Ranked nanobody variants against Mycobacterium tuberculosis MT2650

The starting design is a 120-residue nanobody (VHH) that sits across several strands and neighbouring loops of MT2650, an uncharacterized protein from Mycobacterium tuberculosis. All structures and outcomes here are computed, and none has been checked by experiment.

Target sequence: MYPCERVGLSFTETAPYLFRNTVDLAITPEQLFEVLADPQAWPRWATVITKVTWTSPEPFGAGTTRIVEMRGGIVGDEEFISWEPFTRMAFRFNECSTRAVGAFAEDYRVQAIPGGCRLTWTMAQKLAGPARPALFVFRPLLNLALRRFLRNLRRYTDARFAAAQQS

Starting design: QLQLVESGGGLVQAGGSMRLSCAASGTSSLLFSGWHRQAPGKQRELVARIFRDYIRYDDSVKGRFTISRDNTKNTVYLQMNSLKVEDTAVYYCAAVPDDDDPNSKNHLYWGQGTQVTVSS

Computed backbone of the complex, before any changes:
Amino acid sequence: MYPCERVGLSFTETAPYLFRNTVDLAITPEQLFEVLADPQAWPRWATVITKVTWTSPEPFGAGTTRIVEMRGGIVGDEEFISWEPFTRMAFRFNECSTRAVGAFAEDYRVQAIPGGCRLTWTMAQKLAGPARPALFVFRPLLNLALRRFLRNLRRYTDARFAAAQQS
Amino acid sequence: QLQLVESGGGLVQAGGSMRLSCAASGTSSLLFSGWHRQAPGKQRELVARIFRDYIRYDDSVKGRFTISRDNTKNTVYLQMNSLKVEDTAVYYCAAVPDDDDPNSKNHLYWGQGTQVTVSS
Repeated sequence: MYPCERVGLSFTETAPYLFRNTVDLAITPEQLFEVLADPQAWPRWATVITKVTWTSPEPFGAGTTRIVEMRGGIVGDEEFISWEPFTRMAFRFNECSTRAVGAFAEDYRVQAIPGGCRLTWTMAQKLAGPARPALFVFRPLLNLALRRFLRNLRRYTDARFAAAQQS
Repeated sequence: QLQLVESGGGLVQAGGSMRLSCAASGTSSLLFSGWHRQAPGKQRELVARIFRDYIRYDDSVKGRFTISRDNTKNTVYLQMNSLKVEDTAVYYCAAVPDDDDPNSKNHLYWGQGTQVTVSS
């Protein structure tokens, strides 16, 4: 595991690479936070993820940690820099199994809307090493994958909460 | 279901060594295991952890402390060398079982804590 720059919330606005996408969900902000806190849910929608392990006790908050395992053997050690039920969560990498990631953060903003909620997902990263120019060129492909993950999230949450919504 | 029992704490002089043990029962293996400590008036902080085969140490203990695991005994150890008065704290074992139970929430379990006191 290699150290990452320990960035704060401002990095989600200032990072060299920013990816911001939205999805409208037919679940409440409270239900969405239930999904975000569920380690077994993450691989069902963000399919690059294979396992999530919380390494801090509840209640979750700033300073809470978790480890995320991803396809290709990539591992991230994450620390939450914001946990605000039911409107926001954000985290950074403290360590990563590859040297290609200099800094990494994600920001999840949740807004109640008629019929459900709107999730705005920001992924912020600073790459390291000689591949930086090539990775810049492939940004649109990464953004398409992130949009697919949000469609997966809508599909997953629709299925998971379908019985509760029919009452 | 997972129970953690710590042992090995006590009083030691500065410059000395001590080994903490944490025996896990109620699971066949551990995905995450580690040691935290809490000094008087301070927040509980990570000292060392093992996640699968990845080991991490807090900077304050690097080169002095060694975390290890015996999978046949399901036990996690913390070897503490070159102890300083600043290492005085209650040391807690923490672990997550490595199981594929669909109802598992990857729950983090804690031991009762063991006091380590380093005298000058």

Numbering is sequential along each chain, with no antibody scheme. In the binder's CDR2, Phe51 rests on target Thr53, Ile67 and Glu69. Binder Arg49 forms salt bridges with target Asp77 and Glu95, Arg52 pairs with target Glu69, and Arg56 lies against target Glu95. CDR1 covers target Lys51, Thr53 and Thr55, while CDR3 stretches from target Gln40 to the loop at Thr55 and Ser56. Each variant is compared with the parent sequence, meaning the best design so far.

The variant p.Phe32Tyr + p.Asn103Gly is predicted to improve binding. In CDR1, Tyr32 lies against target Thr55 as phenylalanine did, now carrying a hydroxyl. In CDR3, Gly103 gives up a faint contact with target Gln40, and binder Asp100 gains a salt bridge to target Lys51. Neither mutation can be credited alone, and both enter the parent sequence.

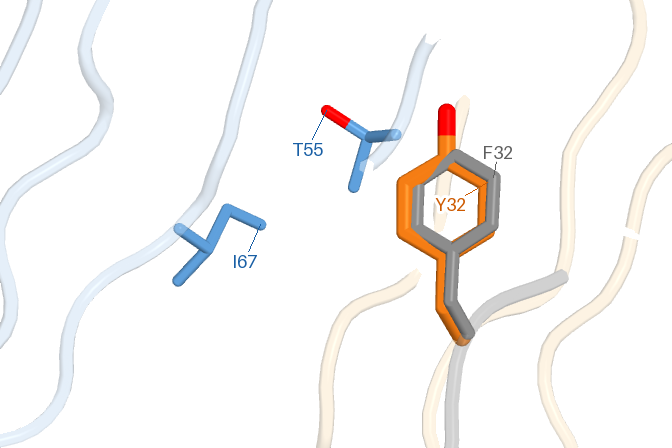
The p.Phe32Tyr site with target Thr55 and Ile67, showing the old side chain in gray, the new one in orange and target residues in blue. The close-ups each come from a single predicted structure, whose polar contacts are dashed; the text goes by what most predictions agree on, which may be fewer bonds.

With p.Arg52Lys + p.Arg56Asn, predicted binding is much weaker. Binder Lys52 keeps the salt bridge to target Glu69 but lacks arginine's packing there. Binder Asn56 hydrogen-bonds to target Glu95 and has no charge to pair with target Asp77, as Arg56 does in the parent. The bridge from binder Arg49 to target Glu95 also disappears. The pair is set aside.

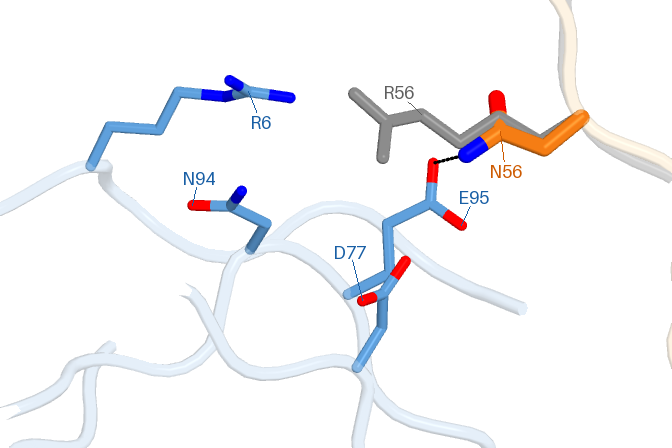
The p.Arg56Asn site with target Arg6, Asp77, Asn94 and Glu95.

The combination p.Arg49Lys + p.Arg52Ile is predicted to destabilize the complex severely. The parent's arginines pair with target Asp77, Glu95 and Glu69, whereas this variant cannot be placed reliably on the target. Removing the charge facing Glu69 is a plausible cause, but there are no new contacts to inspect, and neither mutation is kept.

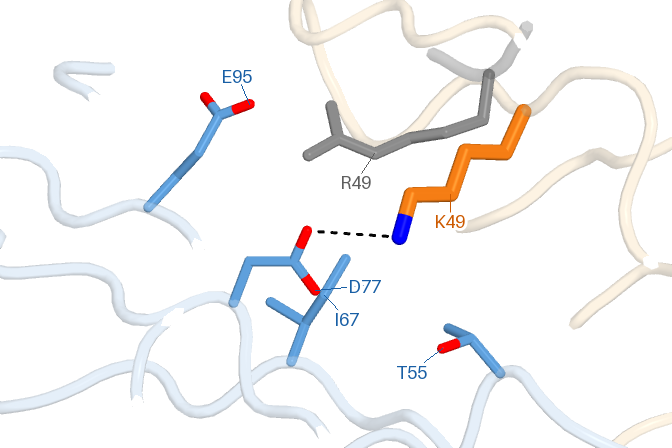
A view of p.Arg49Lys with target Thr55, Ile67, Asp77 and Glu95.

For p.Arg56Lys + p.His107Tyr, the modelled interaction is essentially unchanged. Binder Lys56 remains near the like charge of target Arg6 and loses arginine's contacts with target Asp77 and Glu95. In CDR3, Tyr107 drops a marginal contact with target Trp54, while binder Asp101 gains a backbone hydrogen bond to target Gln40. The parent sequence stays.

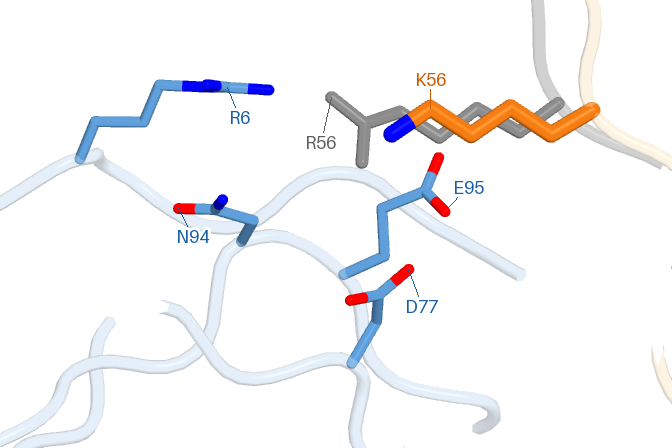
The p.Arg56Lys site among target Arg6, Asp77, Asn94 and Glu95.

On its own, p.Arg56Asn is computed to be about neutral and is not adopted. A hydrogen bond to target Glu95 replaces the packing there and the salt bridge to target Asp77. Relief of repulsion from target Arg6 may offset the loss. This suggests that the earlier large drop came from p.Arg52Lys, either alone or in combination with Asn56.

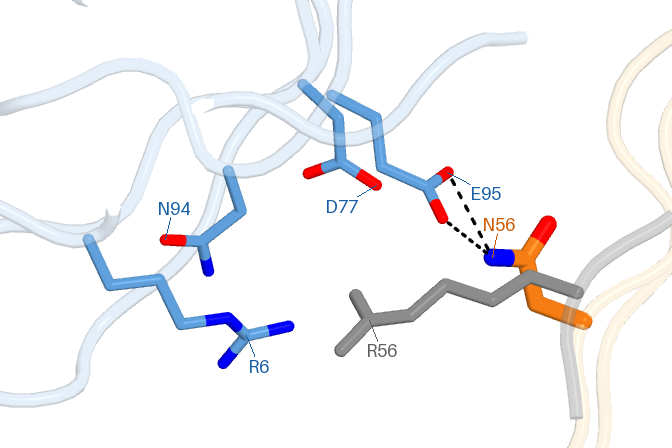
A view of p.Arg56Asn with target Arg6, Asp77, Asn94 and Glu95.

The variant p.Phe51Ile + p.Leu108Lys is predicted to impair binding. Where the binder's phenyl ring spans target Thr53, Ile67 and Glu69, the smaller Ile51 reaches only Ile67. In CDR3, Lys108 exchanges packing against target Thr55 for a hydrogen bond between backbones. The pose shifts, and binder Tyr32 also leaves Thr55. Reduced packing at either site could be responsible, and both mutations are dropped.

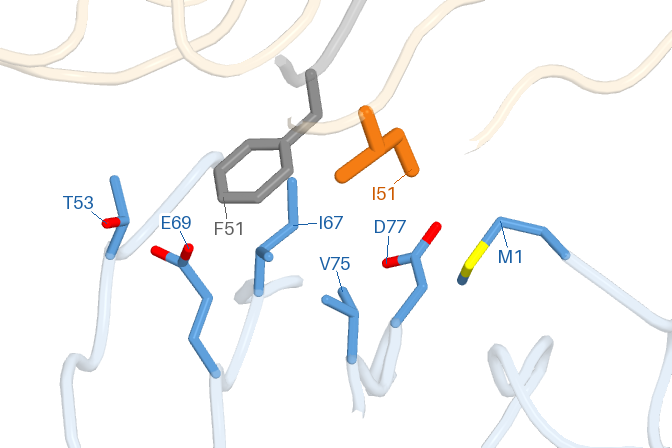
The p.Phe51Ile site with target Met1, Thr53, Ile67, Glu69, Val75 and Asp77.

Predicted binding is stronger with p.Pro102Asp. The CDR3 proline only grazes target Gln40, and the aspartate has no lasting partner on the target, so the contacts do not explain the gain. Releasing proline's backbone constraint might let the loop settle differently. Asp102 joins the parent sequence.

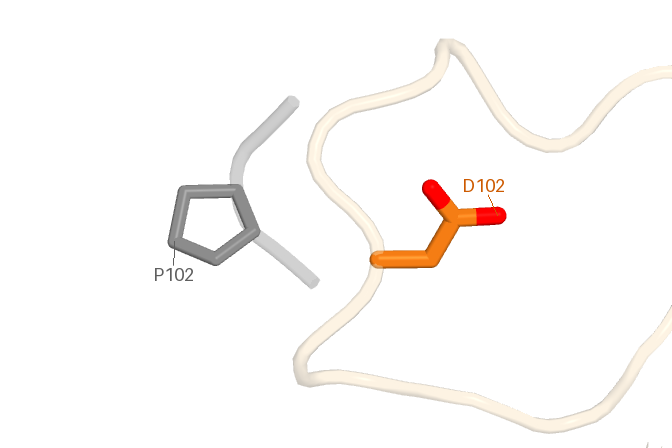
The p.Pro102Asp site, with the old binder laid onto the new pose and no target residue near enough to draw.

The mutation p.Arg49His is predicted to stabilize the complex. This CDR2 position gives up its salt bridges to target Asp77 and Glu95, leaving histidine in light contact with target Ile67 and Asp77. Meanwhile, binder Arg56 gains packing against Asp77, and binder Asn106 hydrogen-bonds to the backbone of target Val52, although binder Leu31 leaves target Thr53. The compact ring may give its neighbours room to fit better, outweighing the lost charge pairs. His49 is carried forward.

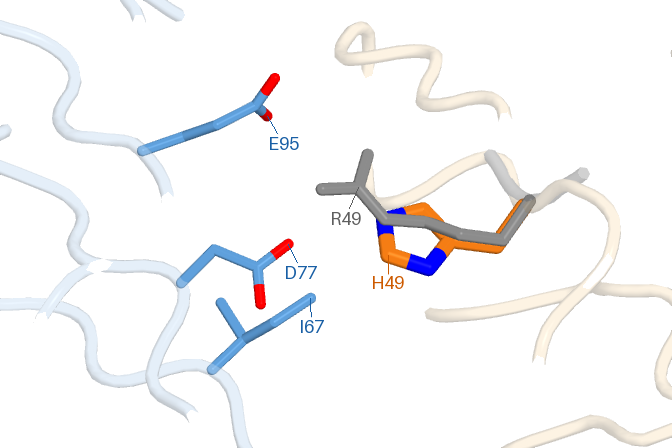
A view of p.Arg49His with target Ile67, Asp77 and Glu95.

The modelled interaction gets weaker with p.Phe51His + p.Lys105Thr. Binder His51 still meets target Ile67 and Glu69 but loses Thr53. In CDR3, Thr105 only brushes target Gln40, where lysine was well seated, though binder Gly103 and Ser104 gain backbone hydrogen bonds to that residue. Both replacements of Phe51 lose target Thr53, which suggests that a broad nonpolar ring suits this patch, but neither is tested alone. The parent is retained.

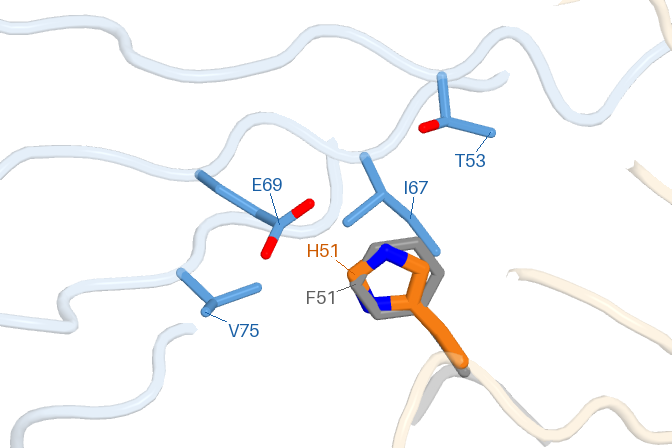
The p.Phe51His site with target Thr53, Ile67, Glu69 and Val75.

The single mutation p.Arg52His is computed to be strongly unfavorable. The salt bridge to target Glu69 becomes a hydrogen bond, and binder Phe51 loses target Thr53. Removing the like charge near target Lys51 does not compensate, nor does a new bridge from binder Asp59 to target Arg6. Histidine is shorter and mostly neutral. Taken with the lysine variant, this suggests that both the charge and the broad guanidinium group of Arg52 matter, and it stays.

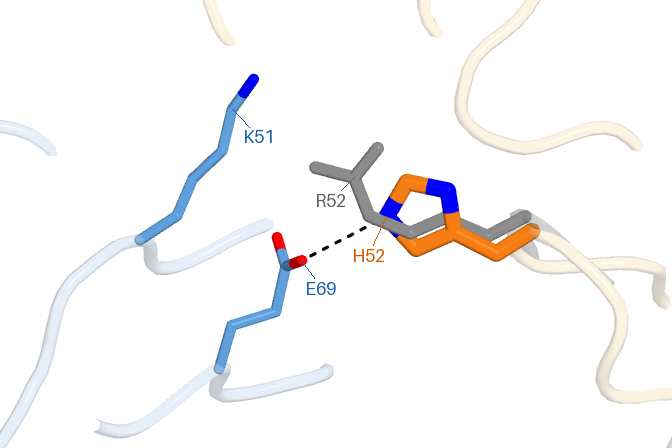
A view of p.Arg52His with target Lys51 and Glu69.

With p.Arg56Tyr + p.Leu108Val, predicted binding is far weaker. In the parent, binder Arg56 engages target Asp77 and Glu95, and binder Leu108 covers target Thr55 and Ser56. The variant yields no trustworthy arrangement of the complex. A bulky ring may fit the charged patch poorly, or valine may be too short for the loop, but these remain guesses. Neither is kept.

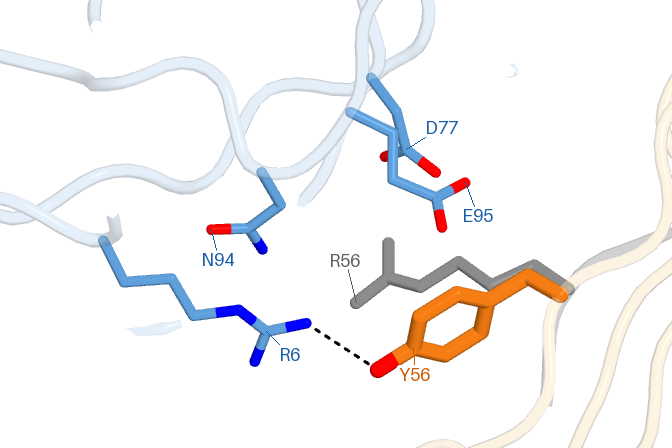
The p.Arg56Tyr site with target Arg6, Asp77, Asn94 and Glu95.

The mutation p.Ser28Asp leaves predicted binding about the same. Neither side chain at this CDR1 position holds a contact with the target, which probably explains the tolerance. Binder Leu31 regains target Thr53, while binder Arg56 loses packing against target Asp77 and Glu95. The parent keeps serine.

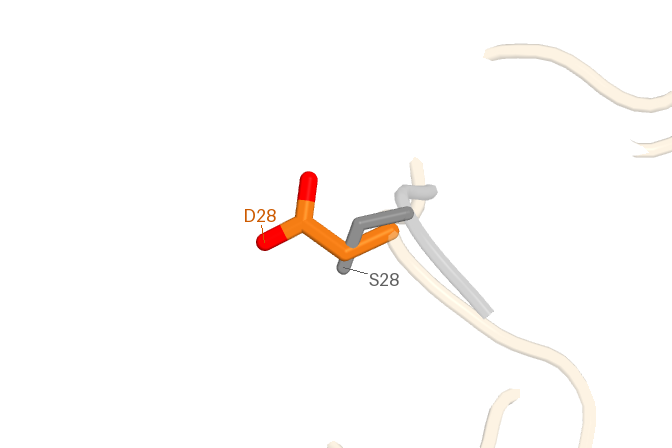
The p.Ser28Asp site, with no target residue close enough to show.

The variant p.Lys105Pro is computed to be roughly neutral. The binder's CDR3 loses the contact between Lys105 and target Gln40, along with that between Asn106 and target Pro39, while binder Leu31 picks up target Thr53. This packing on the target helix therefore seems dispensable. The parent sequence is unchanged.

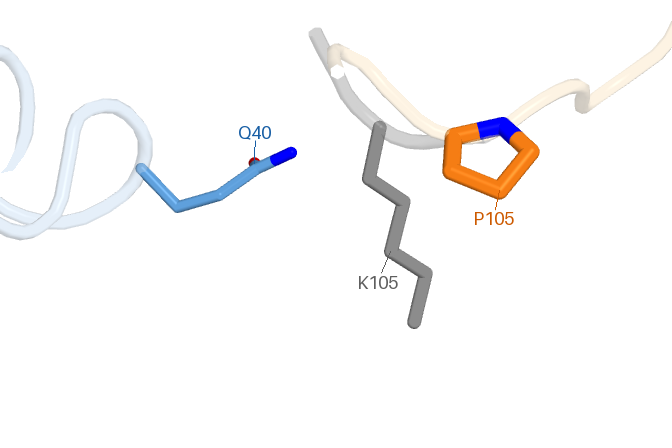
A view of p.Lys105Pro with target Gln40.

The mutation p.Leu108Tyr is predicted to impair binding. Tyrosine keeps leucine's contacts with target Thr55 and Ser56 and extends to Pro57, and other CDR3 contacts appear at target Asp38 and Gln40. Across the interface, however, binder Arg56 no longer lies snugly against target Asp77 and Glu95. The larger ring may gain local contact at the expense of overall fit. Leu108 remains.

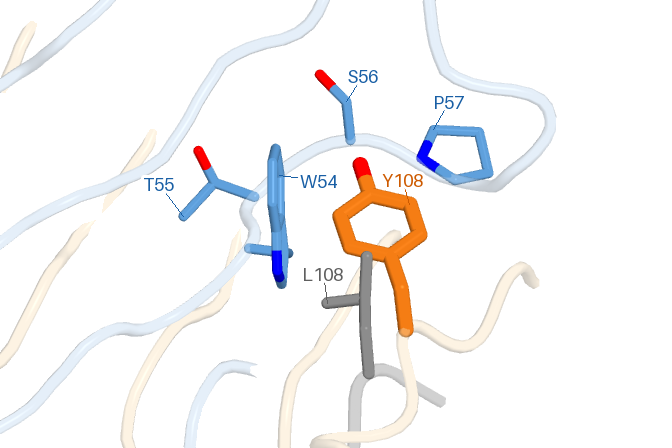
The p.Leu108Tyr site with target Trp54, Thr55, Ser56 and Pro57.

The modelled interaction gets much weaker with p.His49Val. Valine loses histidine's light contacts with target Ile67 and Asp77. Packing also disappears between binder Arg56 and target Asp77, and between binder Asn106 and target Pro39. These changes look modest for so large a drop. Since arginine and histidine both fare better, the site probably prefers a polar side chain that can reach Asp77. Histidine is retained.

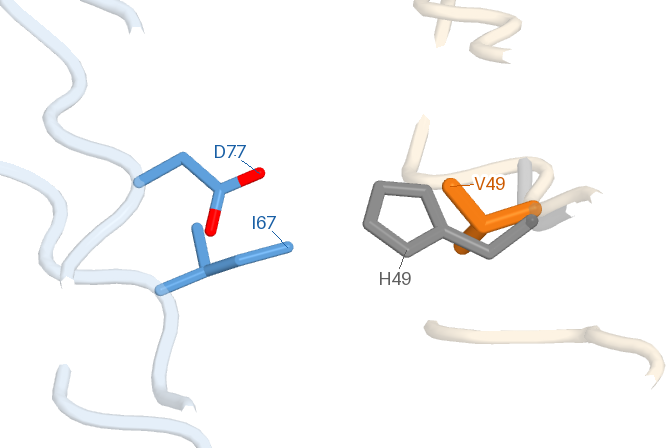
A view of p.His49Val with target Ile67 and Asp77.

The best design overall carries p.Phe32Tyr + p.Arg49His + p.Pro102Asp + p.Asn103Gly. Its predicted binding is much stronger than that of the starting design, and its interface is modelled with confidence.

Final design: QLQLVESGGGLVQAGGSMRLSCAASGTSSLLYSGWHRQAPGKQRELVAHIFRDYIRYDDSVKGRFTISRDNTKNTVYLQMNSLKVEDTAVYYCAAVPDDDDDGSKNHLYWGQGTQVTVSS

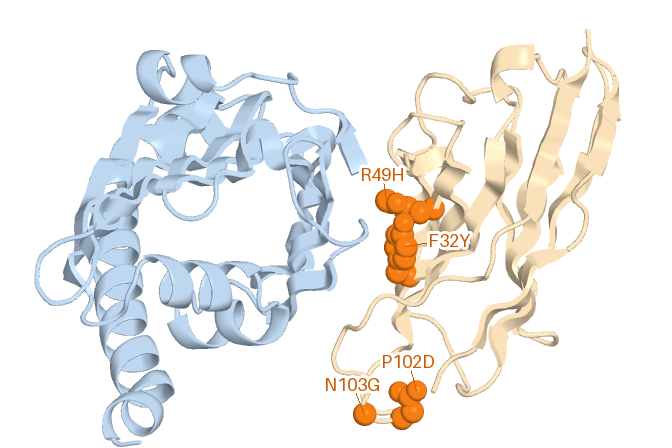
The whole final complex, with the target in pale blue, the binder in pale orange and side chains that differ from the start as orange spheres.

The predictions favor a binder whose CDR2 matches the acidic and nonpolar groups on the target's strands. The clearest preferences are arginine at binder position 52, paired with target Glu69, and histidine at 49, beside target Asp77. Phenylalanine at 51 appears best for spanning target Thr53, Ile67 and Glu69, though that evidence comes from paired mutations. Binder position 56 accepts asparagine as well as arginine, so its salt bridge seems optional.

Around this core, the predictions favor binder Leu108 against target Thr55 and Ser56, Tyr32 and Gly103 taken together, and aspartate over proline at 102. Binder positions 28 and 105 tolerate aspartate and proline, respectively. The models disfavor replacing Arg52, putting a short hydrophobic residue at 49 and enlarging Leu108 to tyrosine, even where the change adds new contacts.